Designing a nanobody against a PemK/MazF family toxin

The target is a type II toxin-antitoxin system PemK/MazF family toxin from a Marinimicrobia bacterium. All structures here are models, and every effect on binding comes from a computed interface score rather than an experiment.

Target sequence: MNKNYNKWDIVLIKLRRAAKTFKRPALIISPKQYNSEGLVVILPITSRVDTRMKQMDYYITNWKESGLPKPSLVKLRFATISVRIIDKKIGTLHEEDVFNLLNLL

Starting nanobody: QVQLQESGGGLVQAGGSLRLSCAASGSTSKLSEMGWYRQAPGKEREQVAGIILIGLTNYADSVKGRFTISRDNDTVYLQMNSLKPEDTAVYYCAARPAVYEGTDLEFNYWGQGTQVTVSS

This is the structural model for those sequences.
């Protein structure tokens, strides 16, 4: 099953640590035509705050409307991933958050 | 299988400029992200700037407007202007390929670091 994902989609990605698989949300930021080549650029999404060092993260204002189950932030750390590790789409980042995030990029 | 070599570090007076370079060699055709990190004594390593092949860049808030990341194939540059003593750190080049299996999203390749010292 090959799915094309759109810019600003929030997806769950399958990650593996110590032979355990778990899912985490991520924000698609690559253009649609780039997505069709089986690769997408994402920003990780987390509900955890790393207090050891301040990093530039975007705190999502409209997390519920965007499909997230709890208050979350976008880490401003790009990663390119294969669409094969995407489990499913869970929402789309709200327009207000898109505008605010773009001002930080 | 990928080696990163930084250059361009050194000692500079506050207000000055430096240009860091990082050349990637080896099996570089799969690299998708490159960037610069820095670590000052007693502090955690932090991202300074990142760049990906489709032209997206990002910067730490503390360097916006002063630093510019750029990339020419497998070489990434960091132009550092209006340097401050707070910019003193070891600067590391980092790179990674696209992730095809669900491991964590950490960088795979790191350079040895180059010292930048900004005197007041």
């Amino acid at each position: 099953m090959n799915k094309n994902y759109n810019k600003w989609d929030i997806v769950l990605i399958k990650l593996r640590r110590a032979a355990k698989t778990f899912k985490r949300p991520a924000l698609i930021i690559s253009p649609k035509q780039y997505n069709s080549e089986g690769l997408v650029v994402i920003l990780p999404i987390t509900s955890r705050v790393d207090t050891r060092m301040k990093q530039m993260d975007y705190y999502i204002t409209n997390w519920k409307e965007s499909g997230l189950p709890k208050p979350s932030l976008v880490k401003l750390r790009f990663a390119t991933i294969s669409v094969r590790i995407i489990d499913k789409k869970i929402g789309t980042l709200h327009e207000e958050d898109v505008f605010n995030l773009l001002n930080l990029l | 299988q990928v080696q990163l070599q930084e250059s361009g570090g050194g000692l500079v007076q506050a207000g000055g400029s430096l240009r860091l370079s990082c050349a990637a060699s080896g099996s570089t055709s799969k690299l998708s992200e490159m960037g610069w990190y820095r670590q000052a004594p007693g502090k955690e390593r932090e991202q300074v700037a990142g760049i990906i092949l489709i032209g997206l860049t990002n910067y730490a808030d503390s360097v916006k407007g002063r630093f510019t990341i750029s990339r020419d194939n497998d070489t990434v540059y960091l132009q550092m202007n209006s340097l401050k003593p707070e910019d003193t750190a070891v600067y590391y080049c980092a790179a990674r390929p696209a992730v095809y299996e669900g491991t964590d999203l950490e960088f795979n390749y790191w350079g040895q670091g180059t010292q930048v010292t900004v005197s007041s």

Numbering runs sequentially along each chain, without an antibody scheme. The nanobody's CDR1 sits against target Ala79 and Thr80, while CDR2 covers a largely hydrophobic patch including Ile29, Tyr34, Val41 and Phe78. CDR3 makes backbone hydrogen bonds with the target's Thr80, Ser82 and Arg16, plus salt bridges to Arg16 and Arg77. Each candidate is compared with the template, the best design so far.

1. The first candidate has threonine in place of Ile52, which packs on target Val41 and Phe78, and arginine in place of Leu53, which has no steady contact. Predicted affinity increases, and this becomes the template. Thr52 keeps only Phe78, Arg53 stays unengaged, and binder Ile54 picks up Val41. A smaller residue at 52 may let the loop settle better, though either replacement could be responsible.

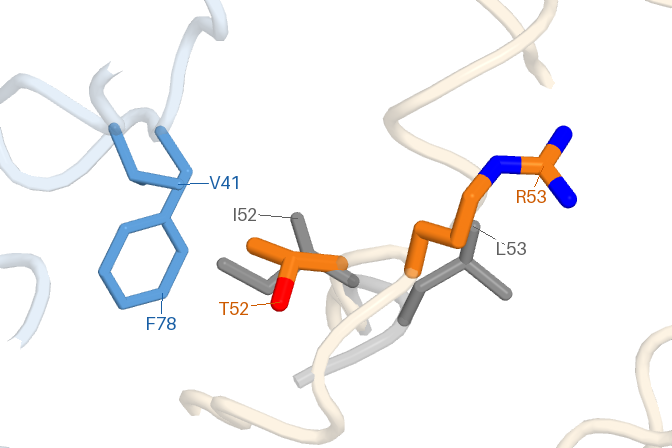
Threonine in place of Ile52 and arginine in place of Leu53 near target Val41 and Phe78, with old side chains gray, new ones orange and target residues blue. Dashes in these pictures mark polar contacts in a single prediction; only those that persist from model to model count as bonds in the text.

2. Next come phenylalanine in place of Leu56, which rests on target Phe78, and serine in place of Asp104, which pairs with target Arg17. Predicted affinity is about the same, so the template stays. Phe56 additionally reaches target Ile29, Ser30 and Pro31, while Ser104 loses the salt bridge. The gain and loss may cancel.

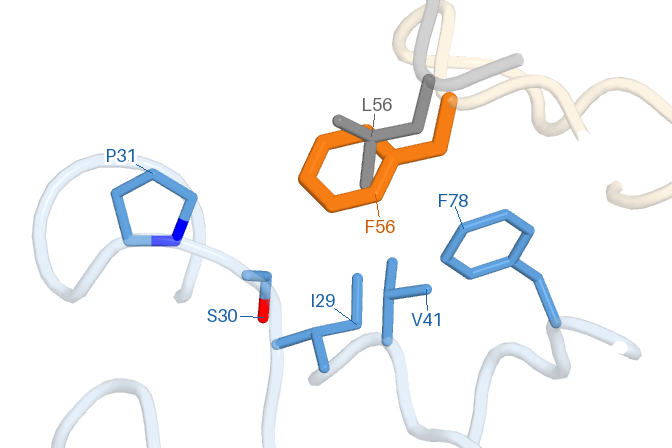
Phenylalanine in place of Leu56, with target Ile29, Ser30, Pro31, Val41 and Phe78.

3. This candidate puts lysine in place of Glu33 and tyrosine in place of Gly102. Glu33 lies against target Phe78 through Thr80 and hydrogen-bonds to Thr80; Gly102 bonds to the backbone of target Arg16. It is expected to be a much weaker binder and is dropped. The model cannot place it reliably, so any explanation is tentative: a positive charge near target Arg77, a ring where glycine fitted, or both.

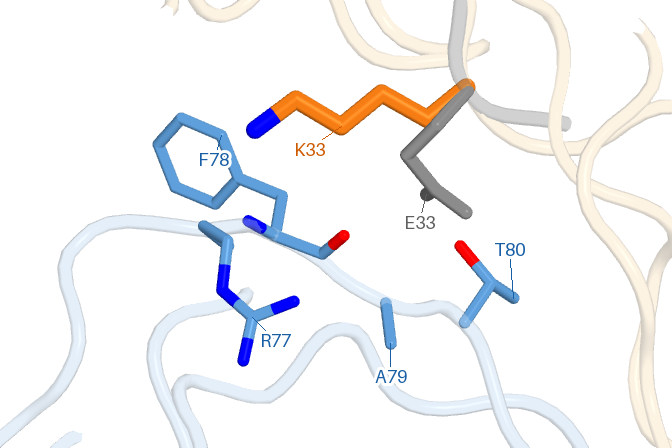
Lysine in place of Glu33, laid onto the template's pose beside target Arg77, Phe78, Ala79 and Thr80.

4. Here we have leucine in place of Asn58, which touches target Phe78 and hydrogen-bonds to the Leu76 backbone, and valine in place of Ala98, which touches target Thr80. The pair is expected to enhance affinity, and both are carried forward. Leu58 packs on Leu76 and Phe78, and Val98 extends to target Leu39 as binder Tyr100 withdraws from it. The added hydrophobic packing plausibly outweighs the lost hydrogen bond.

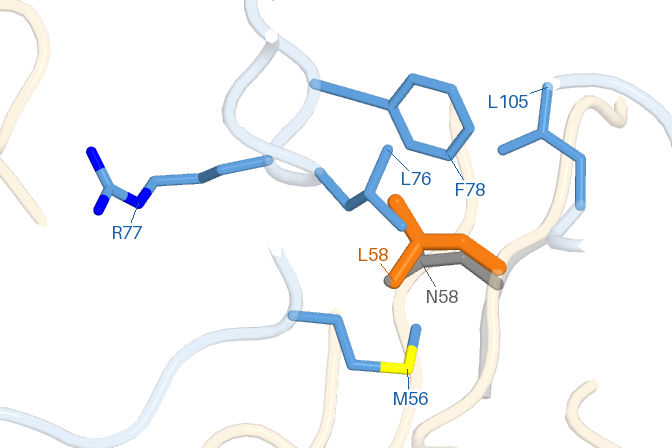
Leucine in place of Asn58, with target Met56, Leu76, Arg77, Phe78 and Leu105.

5. Arginine in place of Glu33, the hydrogen-bonding partner of target Thr80, comes with methionine in place of Leu56, which now packs on target Ile29, Val41 and Phe78. Predicted affinity decreases sharply, and the template stands. No trustworthy pose emerges. Having seen the same with lysine, I suspect the long, positive side chain at 33, although neither candidate isolates it.

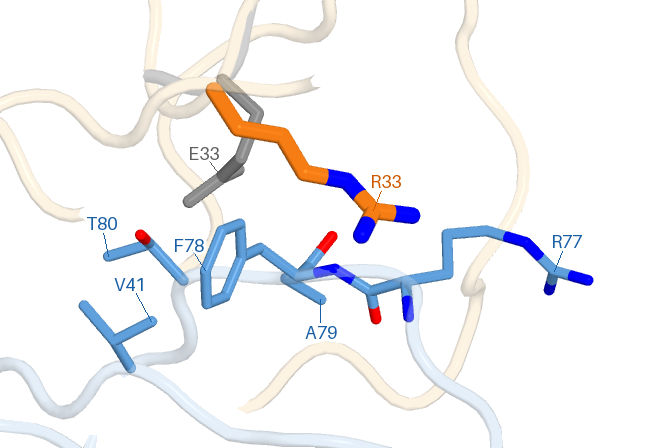
Arginine in place of Glu33, laid onto the template's pose among target Val41, Arg77, Phe78, Ala79 and Thr80.

6. Asparagine goes in place of Gly50 and arginine in place of Thr57, both of which only graze target Phe78. The candidate is level with the template by the score and is not kept. Asn50 now packs against Phe78, while Arg57 stays marginal. Apparently more contact with this ring is not automatically a gain.

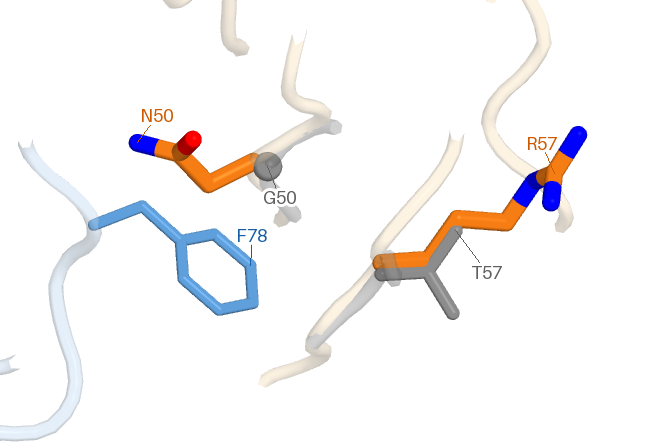
Asparagine in place of Gly50 and arginine in place of Thr57, beside target Phe78.

7. The replacements are glutamine in place of Ser32, which hydrogen-bonds to target Thr80, and methionine in place of Ile54, which packs on target Ser30, Tyr34 and Val41. They are expected to reduce affinity and are discarded. Gln32 touches Thr80 without the bond, Met54 misses Ser30, and binder Leu56 loses Val41. Flexible methionine may fill this patch less well than branched isoleucine, or glutamine may be too large.

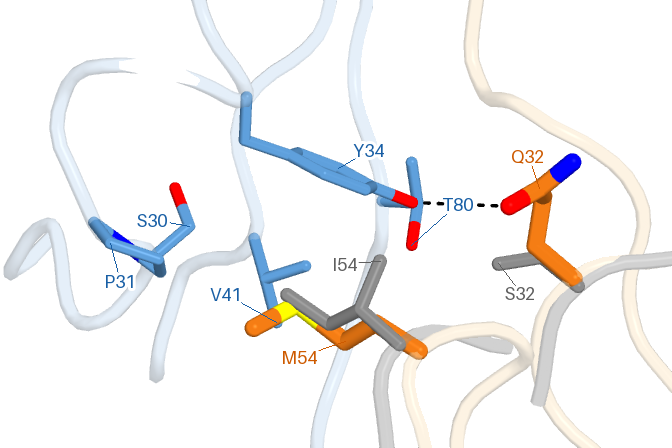
Methionine in place of Ile54 and glutamine in place of Ser32, with target Ser30, Pro31, Tyr34, Val41 and Thr80.

8. Now take alanine in place of Ser32 and threonine in place of Glu33, the two CDR1 residues that hydrogen-bond to target Thr80. The result is expected to be a stronger binder and becomes the template. Ala32 packs on Thr80 and Thr33 on target Phe78. Elsewhere, binder Gln47 gains a hydrogen bond to the target's Leu76 backbone, and binder Leu105 packs on Ala79. The old bonds are evidently dispensable, and shorter side chains may allow closer seating.

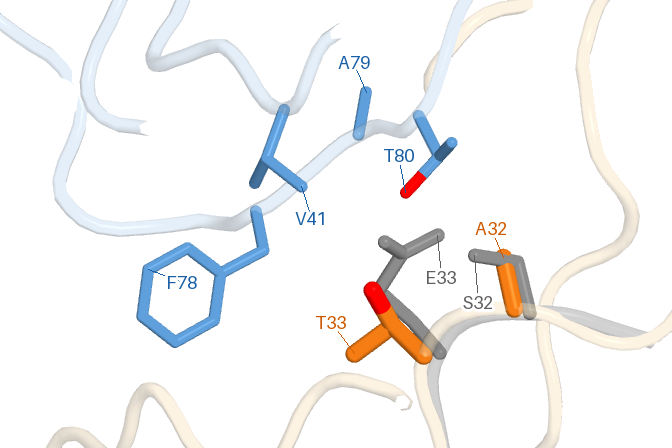
Threonine in place of Glu33 and alanine in place of Ser32, with target Val41, Phe78, Ala79 and Thr80.

9. This one has aspartate in place of Tyr59, which brushes target Met56, and arginine in place of Glu106, which forms salt bridges with target Lys75 and Arg77. It is inferior by the score and is set aside. Asp59 remains peripheral, while Arg106 lies against Arg77 and close to target Arg17. Trading attraction for repulsion on this basic surface is the likely cause.

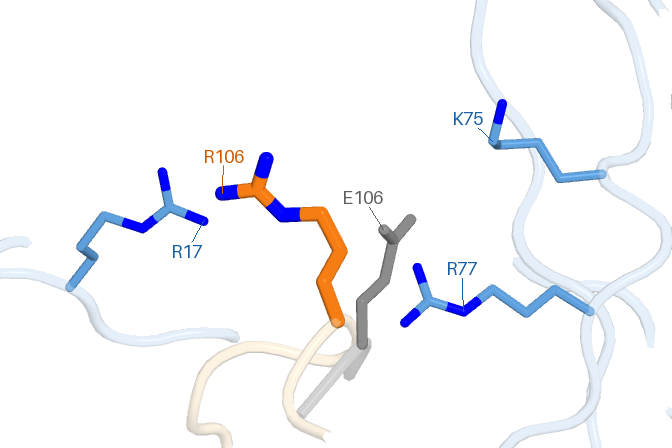
Arginine in place of Glu106, with target Arg17, Lys75 and Arg77.

10. Methionine in place of Thr57, at the fringe of target Phe78 and Leu105, is paired with serine in place of Val99, which packs on target Ile81 and bonds to the Thr80 and Ser82 backbone. Predicted affinity is essentially unchanged, and so is the template. Met57 stays at the fringe, and Ser99 loses Ile81 but keeps the backbone bonds. The main chain probably matters more than the side chain at 99.

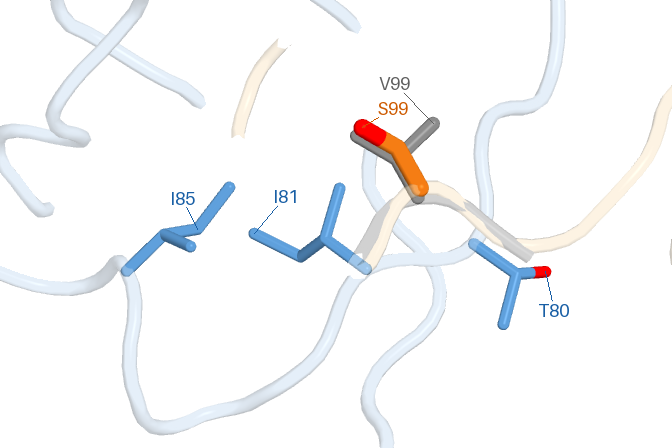
Serine in place of Val99, with target Thr80, Ile81 and Ile85.

11. Consider isoleucine in place of Leu58, which packs on target Met56, Leu76 and Phe78, with histidine in place of Pro97, which skims target Thr80. Predicted affinity decreases, so neither is kept. Ile58 retains those contacts and adds target Leu105, and His97 stays marginal. However, binder Arg96 loses its bond to the Phe78 backbone, and binder Glu106 its bridge to Lys75. Removing proline may loosen CDR3, though altered branching at 58 could also matter.

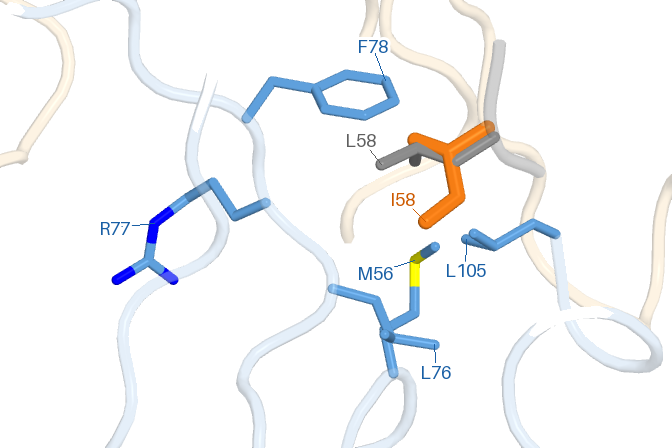
Isoleucine in place of Leu58, with target Met56, Leu76, Arg77, Phe78 and Leu105.

12. Isoleucine goes in place of both Val99, backbone-paired with target Thr80 and Ser82, and Gly102, backbone-paired with target Arg16. The candidate is expected to be a weaker binder and is dropped. Ile99 preserves valine's contacts, whereas Ile102 packs on target Lys14, Leu15 and Arg16 but loses the backbone bond. That points toward 102, where glycine may permit a loop shape that bulkier residues resist.

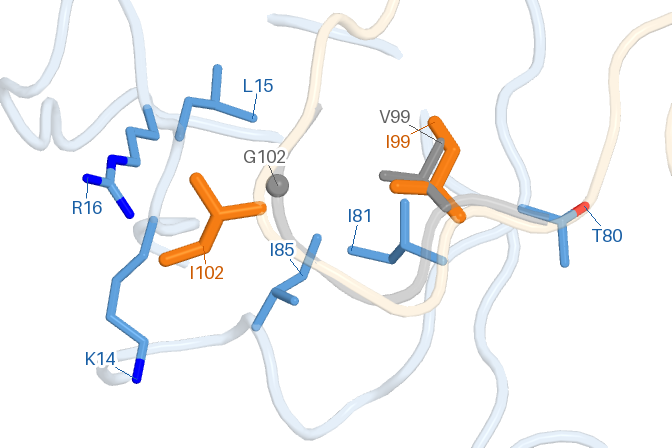
Isoleucine in place of Val99 and Gly102, with target Lys14, Leu15, Arg16, Thr80, Ile81 and Ile85.

13. Here glycine is in place of Leu56, which covers target Ile29, Val41 and Phe78, and tyrosine is in place of binder Leu105, which nestles among target Ile13, Leu15, Pro44 and Ala79. This is expected to reduce affinity greatly, and the template stays. Tyr105 meets the same residues as leucine, but Gly56 hardly reaches even Phe78. Leaving that hydrophobic patch uncovered probably accounts for part of the loss.

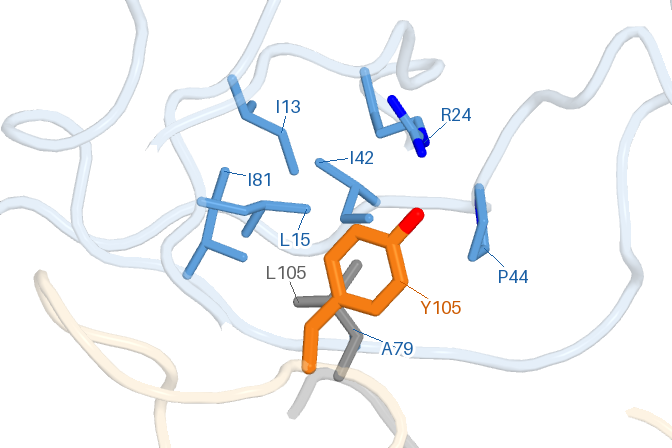
Tyrosine in place of binder Leu105, with target Ile13, Leu15, Arg24, Ile42, Pro44, Ala79 and Ile81.

14. Two starting residues return: asparagine in place of Leu58, which packs on target Met56, Leu76 and Phe78, and alanine in place of Val98, which packs on target Leu39 and Thr80. The candidate is far inferior by the score and is discarded. Its pose is too uncertain to read, but the result agrees with candidate 4, suggesting that hydrophobic packing at one or both sites helps anchor the nanobody.

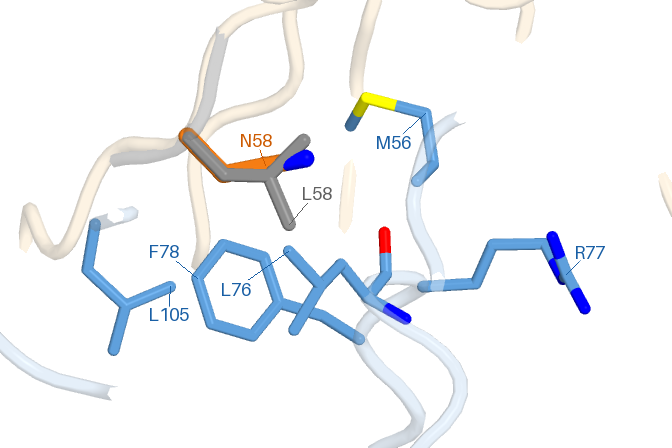
Asparagine in place of Leu58, laid onto the template's pose beside target Met56, Leu76, Arg77, Phe78 and Leu105.

15. Isoleucine in place of Thr52, which touches target Phe78, accompanies glutamate in place of Arg96, which hydrogen-bonds to that residue's backbone. Predicted affinity decreases steeply, leaving the template as it is. Glu96 gains a salt bridge to target Arg77 and Ile52 reaches target Val41, but binder Ile54 loses Ser30 and Val41, and binder Leu56 loses Ile29. Disturbed CDR2 packing, the lost hydrogen bond, or both may outweigh the new attraction.

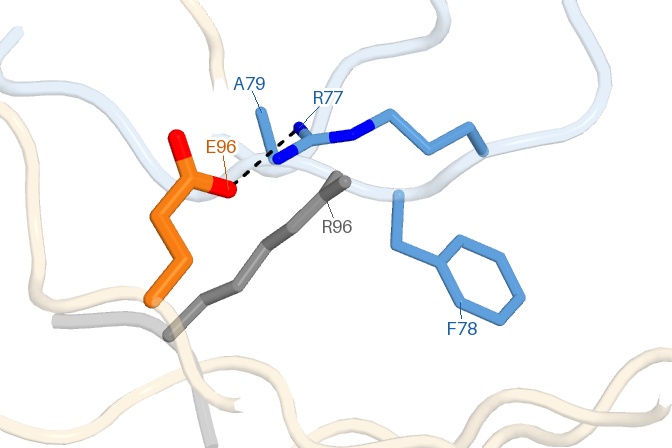
Glutamate in place of Arg96, with target Arg77, Phe78 and Ala79.

16. Isoleucine again goes in place of Thr52, on target Phe78, now with histidine in place of Tyr100, which lightly touches target Leu39, Ser82 and Ile85. The candidate is expected to be a far weaker binder and is not kept. His100 remains peripheral. Ile52 takes up Val41, binder Ile54 and Leu56 both lose it, and Ile54 shifts from target Ser30 to Pro31. The recurring pattern suggests that isoleucine at 52 displaces its neighbors.

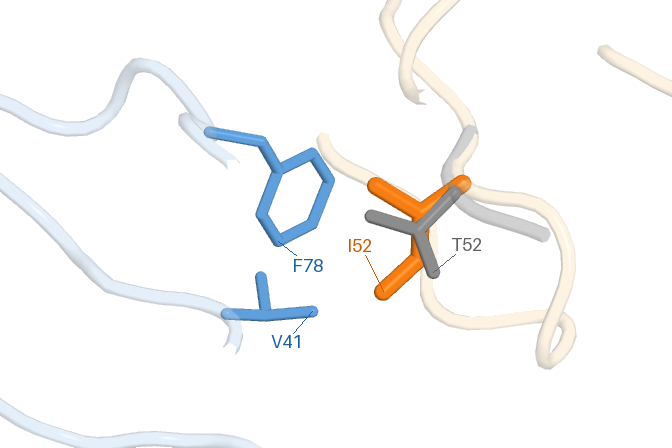
Isoleucine in place of Thr52, with target Val41 and Phe78.

17. This candidate has tryptophan in place of Gly50, at the edge of target Phe78, and leucine in place of Gly102, bonded to the target's Arg16 backbone. It is inferior by the score, so the template holds. Trp50 packs on Phe78, and Leu102 on target Leu15 and Arg16, but the backbone bond disappears, as it does with isoleucine. That loss is a plausible cause, though tryptophan's bulk may contribute.

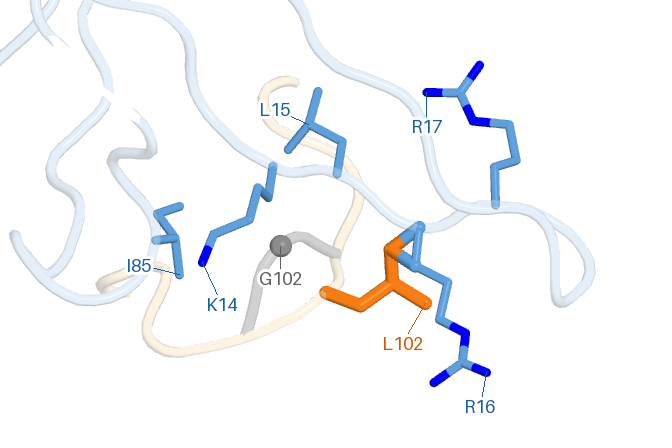
Leucine in place of Gly102, with target Lys14, Leu15, Arg16, Arg17 and Ile85.

18. Aspartate in place of Leu56, which packs on target Ile29, Val41 and Phe78, joins tyrosine in place of binder Leu105, which contacts target Ile13, Leu15, Pro44 and Ala79. The pair is expected to reduce affinity and is dropped. Tyr105 keeps leucine's partners, while Asp56 holds only Phe78. Candidate 13 differs only in having glycine at 56 and fares worse, so even partial cover of this patch seems useful. Tyrosine's own effect remains unresolved.

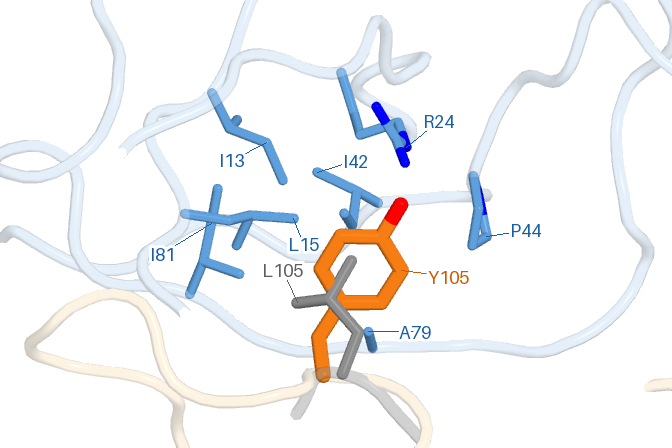
Tyrosine in place of binder Leu105, with target Ile13, Leu15, Arg24, Ile42, Pro44, Ala79 and Ile81.

The best design overall is candidate 8, which carries Ala32, Thr33, Thr52, Arg53, Leu58 and Val98. It is expected to be a much stronger binder than the start, and its modelled interface is moderately confident.

Final sequence: QVQLQESGGGLVQAGGSLRLSCAASGSTSKLATMGWYRQAPGKEREQVAGITRIGLTLYADSVKGRFTISRDNDTVYLQMNSLKPEDTAVYYCAARPVVYEGTDLEFNYWGQGTQVTVSS

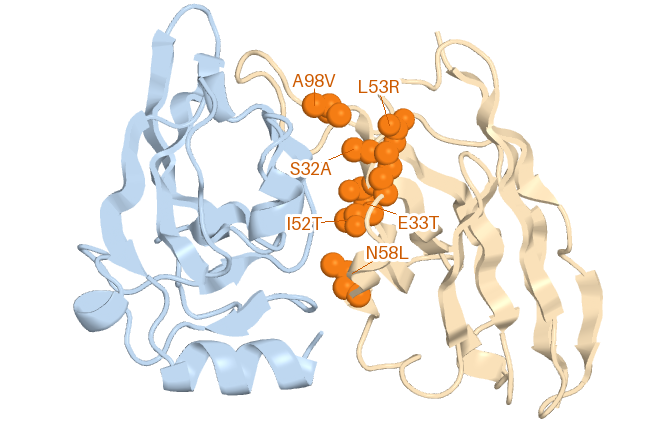
The final complex, with the target pale blue, the nanobody pale orange and side chains that differ from the start as orange spheres.

Because the replacements come in pairs, advice on single positions is inference. The predictions favor hydrophobic cover around target Phe78: binder Ile54 and Leu56 toward Val41, Leu58 toward Met56 and Leu76, and a compact threonine at 52 that leaves its neighbors room. They also favor small residues at binder positions 32 and 33, Val98 against target Leu39 and Thr80, and keeping binder Leu105 in its nonpolar pocket.

The favored polar contacts are the backbone bonds from binder position 99 to Thr80 and Ser82 and from Gly102 to Arg16, Arg96's bond to the Phe78 backbone, and Glu106's bridges to Lys75 and Arg77. Binder position 57 appears tolerant. The predictions argue against positive residues at 33 or 106, bulk at 102, isoleucine at 52, and giving up a large nonpolar side chain at 56.